User: I have a 67-residue minibinder and a target from peptidase family S51, from the Microgenomates group; the sequence may be only one domain. How does the starting design sit?
Target sequence: MKTKYILHGGYASRVNVENDKFFKEILINTPQKLKVLLVFFSKENDRIPVNRDEDIKMFVKNKDNHDLEFEVAEENRFVVQIKRSDIIYFHGGNTQKLVDALNMFSNLKESFEGKVIAAESAGANALSAFYYSPVTNTPNKGLGIVPVKLSPHFDGTTGGKELEEVASDLESCYLPEFKYKVF
Starting binder sequence: MTFEERIEQLAELAIERLDRAARAGGRPSIRPEEVTFEAVEAVLDEVGVDILEALLMYHLVRRLYRR

The predicted pose of the binder on its target:
Amino acid sequence: MKTKYILHGGYASRVNVENDKFFKEILINTPQKLKVLLVFFSKENDRIPVNRDEDIKMFVKNKDNHDLEFEVAEENRFVVQIKRSDIIYFHGGNTQKLVDALNMFSNLKESFEGKVIAAESAGANALSAFYYSPVTNTPNKGLGIVPVKLSPHFDGTTGGKELEEVASDLESCYLPEFKYKVF
Amino acid sequence: MTFEERIEQLAELAIERLDRAARAGGRPSIRPEEVTFEAVEAVLDEVGVDILEALLMYHLVRRLYRR
Repeated sequence: MKTKYILHGGYASRVNVENDKFFKEILINTPQKLKVLLVFFSKENDRIPVNRDEDIKMFVKNKDNHDLEFEVAEENRFVVQIKRSDIIYFHGGNTQKLVDALNMFSNLKESFEGKVIAAESAGANALSAFYYSPVTNTPNKGLGIVPVKLSPHFDGTTGGKELEEVASDLESCYLPEFKYKVF
Repeated sequence: MTFEERIEQLAELAIERLDRAARAGGRPSIRPEEVTFEAVEAVLDEVGVDILEALLMYHLVRRLYRR
């Protein structure tokens, strides 16, 4: 089956009808029983329990008839955890920290084959080919798993010009808060 | 960039995002009583900060915010 990628522009844990659509999109055309791997490599360890509970709450709110089992990703078990999961969810946080952690894995795109991969904010940045950083005011490289030039938290203008100047052959993906796109 | 420059840029980004959210809700800017540690931390969704950065950024946002 084709891998489904869903990139989200930010604030995915907030109460908003667009976020409900995002979490329902993750579950479209999936089996009734699903294992969700939550990835917090972008976060400091002391923040993970709160962010885990927030993400689980959003999934459960939107689960309809699905039976969801949750697991928290661990770097030393990540590849094995991916293989046994149906859905991989990349939580936002520190983009560079996430990119650095994911770069330690050599065959990640192959490990994702046939799964639903959802990623918000920093997660979306990490999976992109290039993303705009509002701190450095430059395009930065992601892993290139999704071959797009991404700007999360898109305000309608910021970062667009800078992204147009790199990798002219790649699609631009500008995502305001709460919005998502399927690839 | 230096640590101080990072904190300043994070604070400026947080202020912009807080004010943008207030404007979307029909207000010209966020009110001072709404500038809480949690609110400031929550708007930096893709940047990520550790606890020390969050505290310094929050302190700076409070100092820079005048209303």

Expert: Structures and outcomes here are all computed; the binding effects are plausible, but nobody has measured them. In the model, helix 1 of the binder lies along one side of the site. Its Gln9 and Leu13 rest on target Val135 and Pro134, Arg17 lies against His153, and Arg20 forms a salt bridge with Glu177. Glu16 sits near target Asp155, a like charge. On helix 2, Glu41 pairs with target Arg47. The loop after it goes deepest: Asp45 hydrogen-bonds to Ser121, His153 and the backbone of Tyr11, though close to the like-charged Glu120. Glu46 bonds to Thr95 through its backbone and to His153, and Val47 covers Val135. This design is the first reference.

User: Step 1 combines M1R, at the start of the chain, with E41S on helix 2. Met1 has only a slight contact with target Val135, while Glu41 has its salt bridge to Arg47. Is the pair likely to strengthen binding?

Expert: No, it probably weakens it, so the reference stays. The model gives no trustworthy placement for Arg1 or Ser41. Serine cannot form the old salt bridge, but the contacts don't show whether that explains the result.

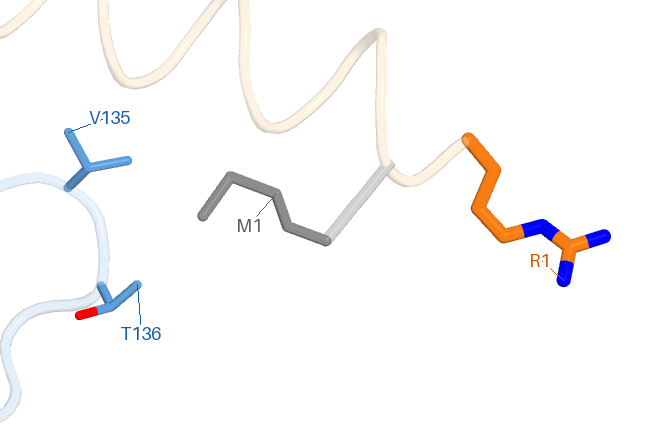
M1R laid onto the earlier design's pose, near target Val135 and Thr136, with the old side chain gray, the new one orange and target residues blue. Here and below, any dashes link polar atoms that lie close in one sampled model; the text goes by what most predictions agree on, which may be fewer bonds.

User: Step 2 is E41Q with V43T, both on helix 2. Glu41 pairs with Arg47; Val43 lightly touches Tyr11 and Arg14. My supervisor asked me to check this one: is it a better binder than the reference?

Expert: No, the two are predicted to be on par, and the reference is kept. Gln41 has no lasting contact, but Thr43 hydrogen-bonds to target Tyr11. Binder Arg17, Ala21 and Ala24 gain contacts with Tyr11 or Phe178, while Asp45 no longer packs against Tyr11 and His153. Gains and losses may roughly cancel.

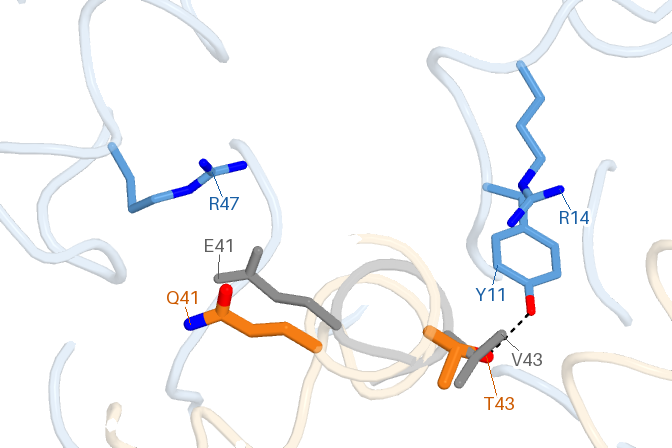
V43T and E41Q, with target Tyr11, Arg14 and Arg47.

User: Step 3 is E41K plus E46M. Glu41 holds Arg47, and Glu46, in the loop, bonds to Thr95 and His153 and lies against Ser121 and Ala122. Is the effect on affinity positive, negative or null?

Expert: Negative, and strongly so by prediction; the reference stands. Neither new side chain can be placed reliably. Lysine brings a positive charge towards Arg47, and methionine gives up a charged, hydrogen-bonding side chain. Either could contribute, and the pair doesn't separate them.

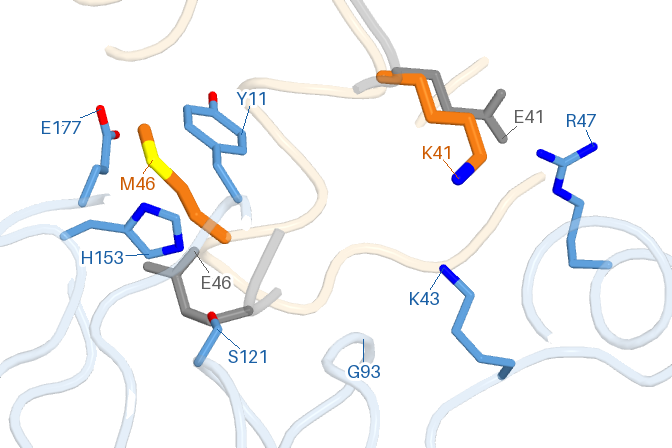
E46M and E41K, with target Tyr11, Lys43, Arg47, Gly93, Ser121, His153 and Glu177.

User: Step 4 is R17Q on helix 1 with E41D on helix 2. Arg17 packs against His153, and Glu41 pairs with Arg47. Are these substitutions likely to strengthen binding?

Expert: No, they probably weaken it by a large margin, and the reference is unchanged. The model settles on no dependable contacts for Gln17 or Asp41. Aspartate keeps the negative charge on a shorter side chain, while glutamine loses arginine's positive charge; which matters more is unresolved.

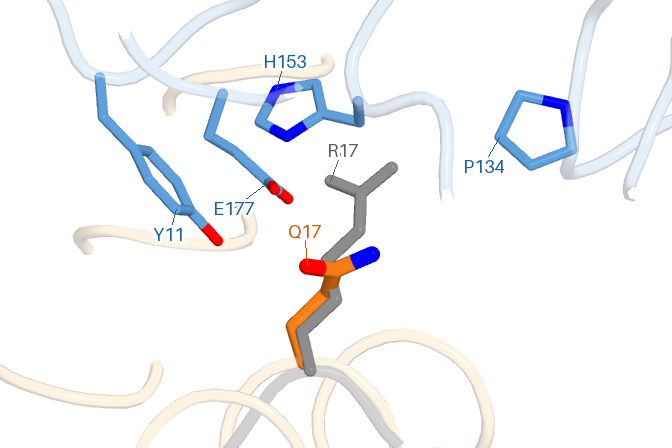
R17Q laid onto the earlier design's pose, with target Tyr11, Pro134, His153 and Glu177.

User: Step 5 is V43F and E46Q. Val43 has its light contact with Tyr11 and Arg14; Glu46 has its bonds to Thr95 and His153. I've been asked to check this too: is this version the better binder?

Expert: No, it's predicted to be a much poorer binder, and the reference stays. Neither residue has a position worth reading. Phenylalanine is much bulkier than valine and may not fit beside Tyr11, but the loss of charge at 46 is an equally open explanation.

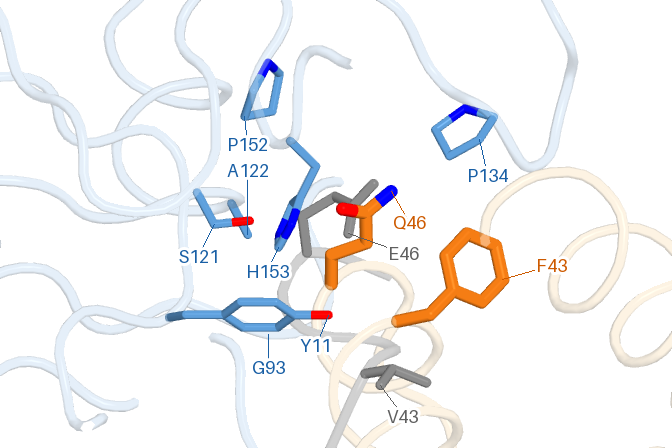
E46Q and V43F, with target Tyr11, Gly93, Ser121, Ala122, Pro134, Pro152 and His153.

User: Step 6 is D45L with V47T, both in the loop. Asp45 hydrogen-bonds to Ser121, His153 and the backbone of Tyr11; Val47 packs on Val135. Positive, negative or null for affinity?

Expert: Negative by prediction, so the reference is retained. The new contacts can't be read with any confidence. Leucine has no polar group to replace aspartate's hydrogen bonds, which is a likely part of the loss, though V47T came with it.

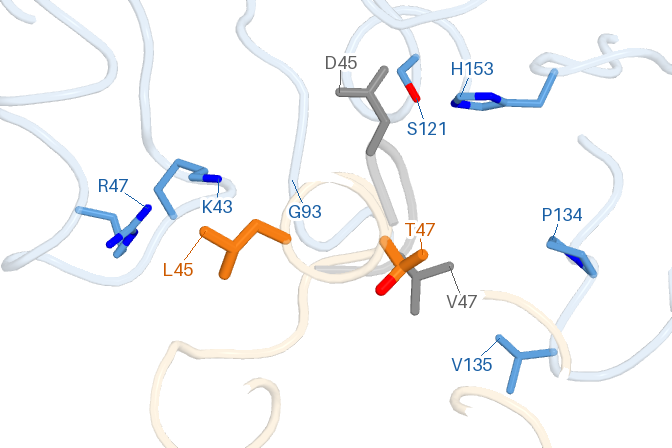
D45L and V47T laid onto the earlier design's pose, with target Lys43, Arg47, Gly93, Ser121, Pro134, Val135 and His153.

User: Step 7 is E41R with G48D. Glu41 pairs with Arg47, and Gly48, in the loop, just grazes target Gly93 and Asn94. Is that likely to strengthen binding?

Expert: No, it probably weakens it, and the reference holds. The modelled complex is too uncertain to assign contacts to Arg41 or Asp48. An arginine facing target Arg47 puts like charges together, a plausible cost, but G48D may carry some or all of the effect.

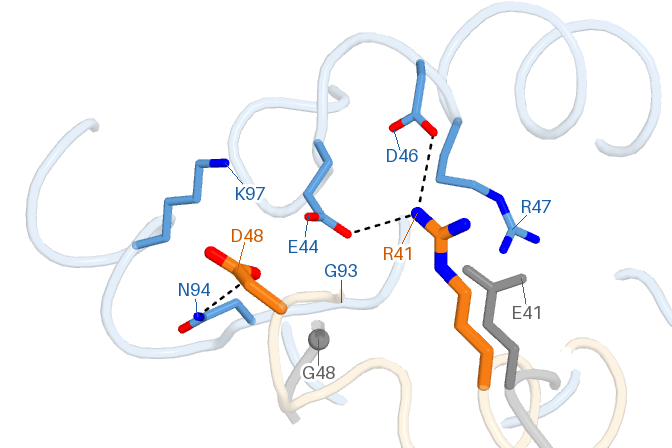
E41R and G48D, with target Glu44, Asp46, Arg47, Gly93, Asn94 and Lys97.

User: Step 8 is D45Q and E46S, neighbours in the loop. Asp45 bonds to Ser121, His153 and the Tyr11 backbone, Glu46 to Thr95 and His153. Is this version a better binder than the reference?

Expert: No, a far poorer one by prediction, and the reference stays. No reliable placement emerges for either residue. Both replacements are polar but uncharged, so losing two negative charges near His153 may hurt; the shares can't be divided.

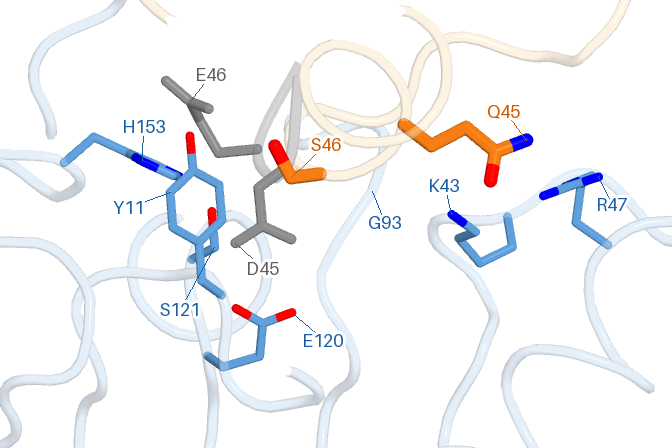
D45Q and E46S laid onto the earlier design's pose, with target Tyr11, Lys43, Arg47, Gly93, Glu120, Ser121 and His153.

User: Step 9 is E16L with R17F, side by side on helix 1. Glu16 sits near like-charged Asp155; Arg17 packs on His153. Is the effect on affinity positive, negative or null?

Expert: Negative, and large in the prediction, so the reference is kept. E16L removes a like-charge approach, yet the pair still does badly, and the model offers no clear contacts. Replacing arginine with a nonpolar aromatic may be the costly half, but that is unproven.

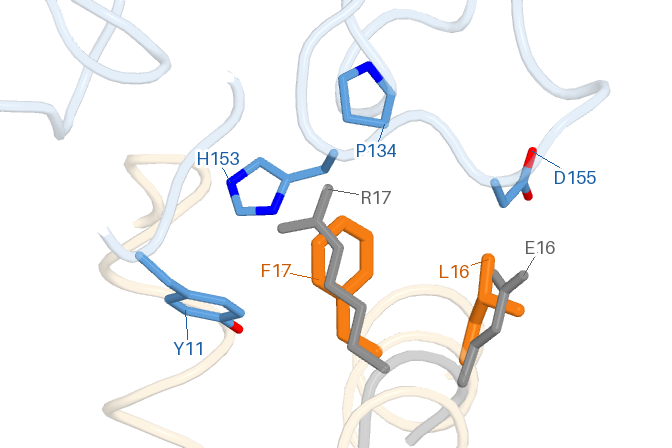
R17F and E16L, with target Tyr11, Pro134, His153 and Asp155.

User: Step 10 is R20N on helix 1 and E41W on helix 2. Each old residue makes a salt bridge, Arg20 with Glu177 and Glu41 with Arg47. Likely to strengthen binding?

Expert: No, it probably weakens it greatly, and the reference remains. Neither Asn20 nor Trp41 can be positioned with assurance. Neither is charged, so both salt bridges become impossible, which may account for some of the drop.

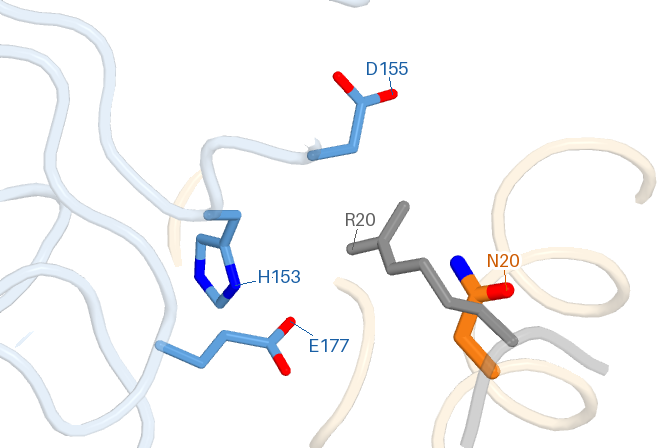
R20N, with target His153, Asp155 and Glu177.

User: Step 11 is Q9R on helix 1 with I51R on helix 3. Gln9 packs on Val135; Ile51 has no steady contact with the target. My supervisor wants this checked: is it a better binder than the reference?

Expert: Yes, it's predicted to be the better binder by a wide margin, and it becomes the new reference. Arg9 still packs on Val135 and its side chain hydrogen-bonds to the backbone of Pro134. Arg51 forms a salt bridge with target Asp46. Val43 now packs on Tyr11 and bonds to it through its backbone, while Asp45 stops packing on His153. The new polar contacts fit the gain, though the two substitutions aren't separated.

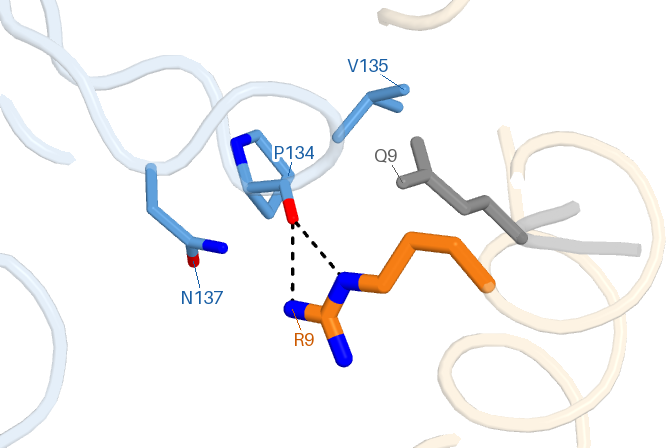
Q9R, with target Pro134, Val135 and Asn137.

User: Step 12, on that new reference, is V43S with E46D. Val43 has its packing and backbone bond to Tyr11. Glu46 bonds through its backbone to Gly93 and Thr95 and packs on Ser121 and Ala122. Positive, negative or null?

Expert: Positive by prediction, a plain gain, and this design is the reference from here. Ser43 still packs on Tyr11. Asp46 makes backbone bonds to Thr95 and Ser121 and packs on Ser121 and His153. Arg17 gains a backbone bond to Tyr11 and packs on it, though Arg9 no longer packs on Val135. Aspartate keeps the negative charge on a shorter side chain, which may suit this loop; V43S shares any credit.

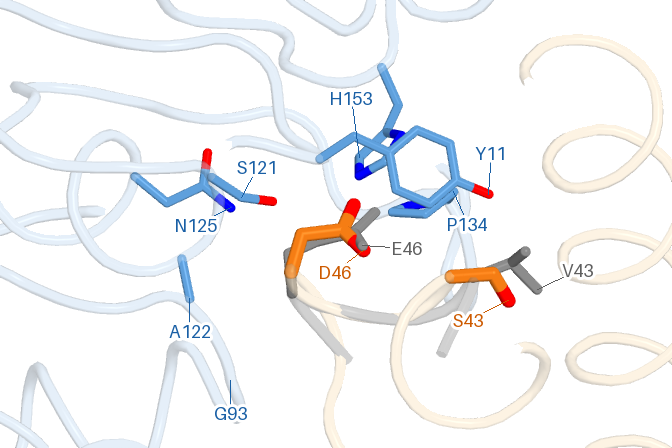
E46D and V43S, with target Tyr11, Gly93, Ser121, Ala122, Asn125, Pro134 and His153.

User: Step 13 is L44S and D46Q, both in the loop. Leu44 only brushes Gly93, while Asp46 has backbone bonds to Thr95 and Ser121 and packs on His153. Are they likely to strengthen binding?

Expert: No, they probably weaken it greatly, and the step 12 design stays as the reference. Ser44 has no steady contact, and Gln46 keeps only its packing on His153. Arg17 also loses its contacts with Tyr11. Swapping a charged side chain for a neutral one at 46 may have unsettled the loop, but L44S can't be excluded.

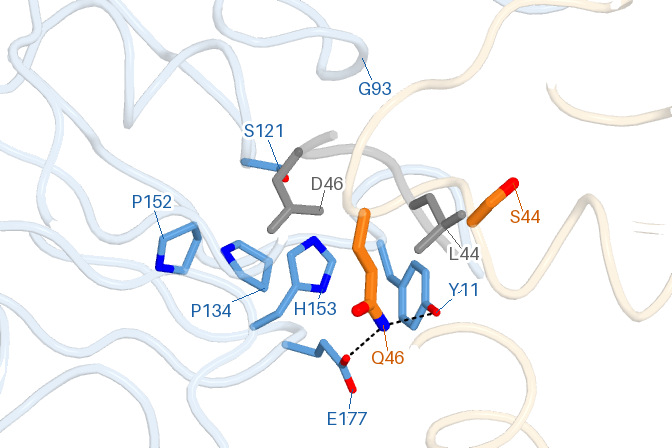
D46Q and L44S, with target Tyr11, Gly93, Ser121, Pro134, Pro152, His153 and Glu177.

User: Step 14 is D46E with V47A. Asp46 has those backbone bonds; Val47 pairs its backbone with Gly93 and packs on Pro134 and Val135. Is this version the better binder?

Expert: No, it's much poorer by prediction, and the reference is unchanged. Glu46 keeps the backbone bond to Thr95 but not the one to Ser121. Ala47 touches only Pro134 and loses its pairing with Gly93. Alanine's smaller side chain covers less of the nonpolar surface, a plausible part of the loss.

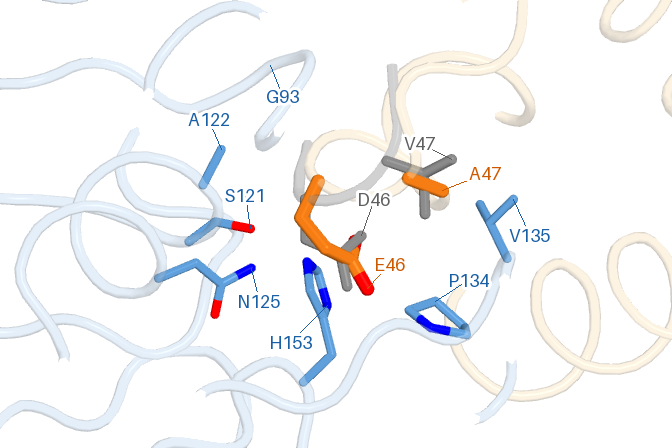
D46E and V47A, with target Gly93, Ser121, Ala122, Asn125, Pro134, Val135 and His153.

User: Step 15 is A21G on helix 1 with D45V in the loop. Ala21 packs on Tyr11. Asp45 bonds to Ser121, His153 and the Tyr11 backbone, and its own backbone pairs with Gly93 and Ala122. What is the effect on affinity: positive, negative or null?

Expert: Negative, and large by prediction; the reference stays. Gly21 gains a backbone bond to target Arg14, but Val45 merely packs on Gly93, and the Glu41 salt bridge disappears. Valine's side chain can't hydrogen-bond, which probably matters, with A21G as a possible accomplice.

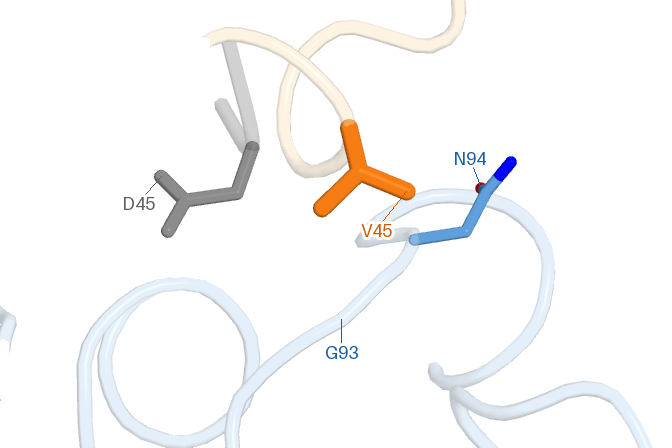
D45V, with the old binder laid onto the new pose, near target Gly93 and Asn94.

User: Step 16 is R17Q with V47L. Arg17 packs on Tyr11 and His153 and has a backbone bond to Tyr11; Val47 packs on Pro134 and Val135. Likely to strengthen binding?

Expert: No, it probably weakens it by a large margin, and the reference holds. No contact for Gln17 or Leu47 can be trusted. R17Q also did badly in step 4 with a different partner. That hints that arginine's charge or length matters, without isolating it.

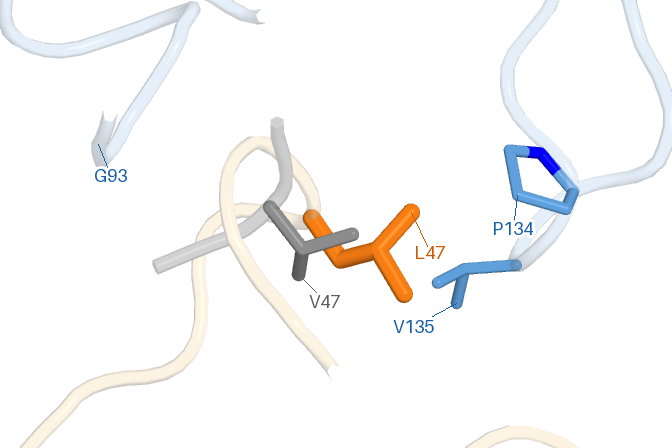
V47L, with target Gly93, Pro134 and Val135.

User: Step 17 is D45R and V47S. Asp45 has its network of hydrogen bonds but sits near like-charged Glu120; Val47 covers Pro134 and Val135. I need to check this as well: is it a better binder than the reference?

Expert: No, it's predicted to be far poorer, and the reference remains. The model leaves both new residues unresolved. Arginine would remove the like charge beside Glu120, yet that brings no visible benefit. Serine is also more polar than valine against a nonpolar patch, so either change could be to blame.

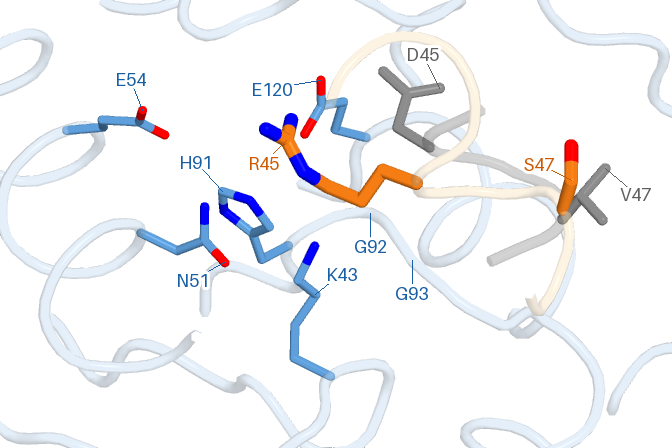
D45R and V47S laid onto the earlier design's pose, with target Lys43, Asn51, Glu54, His91, Gly92, Gly93 and Glu120.

User: Step 18 is S43I on helix 2 with D45V in the loop. Ser43 packs on Tyr11, and Asp45 has its hydrogen bonds. Positive, negative or null?

Expert: Negative, again large by prediction, so the reference is kept. The binder shifts on the target. Ile43 scarcely meets Tyr11, and Val45 has no steady contact. Binder Asp46 gains a salt bridge with target Lys43 but loses its backbone bonds to Thr95 and Ser121. Losing aspartate's hydrogen bonds at 45 is a likely contributor, as in step 15.

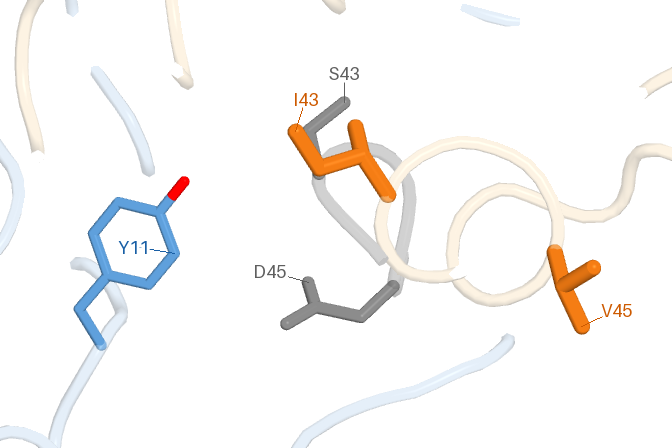
D45V and S43I, with the old binder laid onto the new pose, near target Tyr11.

User: Which design is the overall best, and what does this target want from a binder?

Expert: The step 12 design, carrying Q9R, I51R, V43S and E46D, is predicted to bind far better than the start.
Final binder sequence: MTFEERIERLAELAIERLDRAARAGGRPSIRPEEVTFEAVEASLDDVGVDRLEALLMYHLVRRLYRR

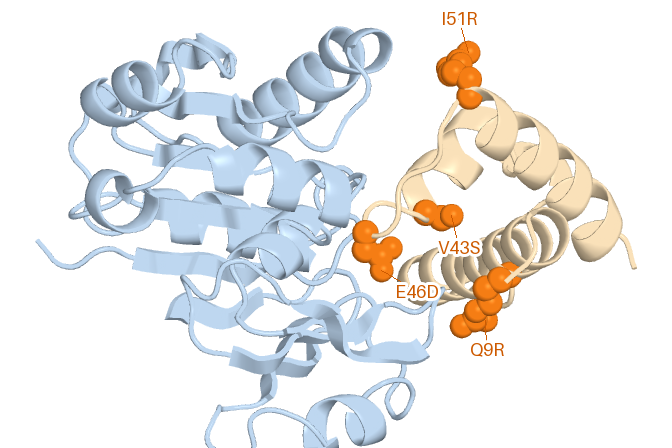
The whole final complex, with the target pale blue, the binder pale orange and the side chains that differ from the start as orange spheres.

User: And the lessons, position by position?

Expert: The predictions favor keeping Asp45: its side chain bonds to Ser121, His153 and the Tyr11 backbone, and every pair that replaced it, with Leu, Gln, Val or Arg, lost. Position 46 favors an acid; Asp came with a gain, while pairs with Met, Gln or Ser did badly. Val47 suits the Pro134 and Val135 patch, and no pair that changed it held up.

On helix 1, keep Arg17 against Tyr11 and His153, and Arg20 opposite Glu177. Arg9 and Arg51 arrived together, reaching the Pro134 backbone and target Asp46, so their credit is shared. Leu13, on Pro134, was never varied.

Position 43, beside Tyr11, seems to favor something small and polar: Ser came with a gain and Thr with no change, while Phe and Ile were in losing pairs. Glu41 pairs with Arg47, but Gln was tolerated there alongside V43T, so that salt bridge may not be essential. Avoid nonpolar or positively charged replacements at 45, and avoid trading away the loop's acids. Since every step changed two residues, these are leanings, not proofs.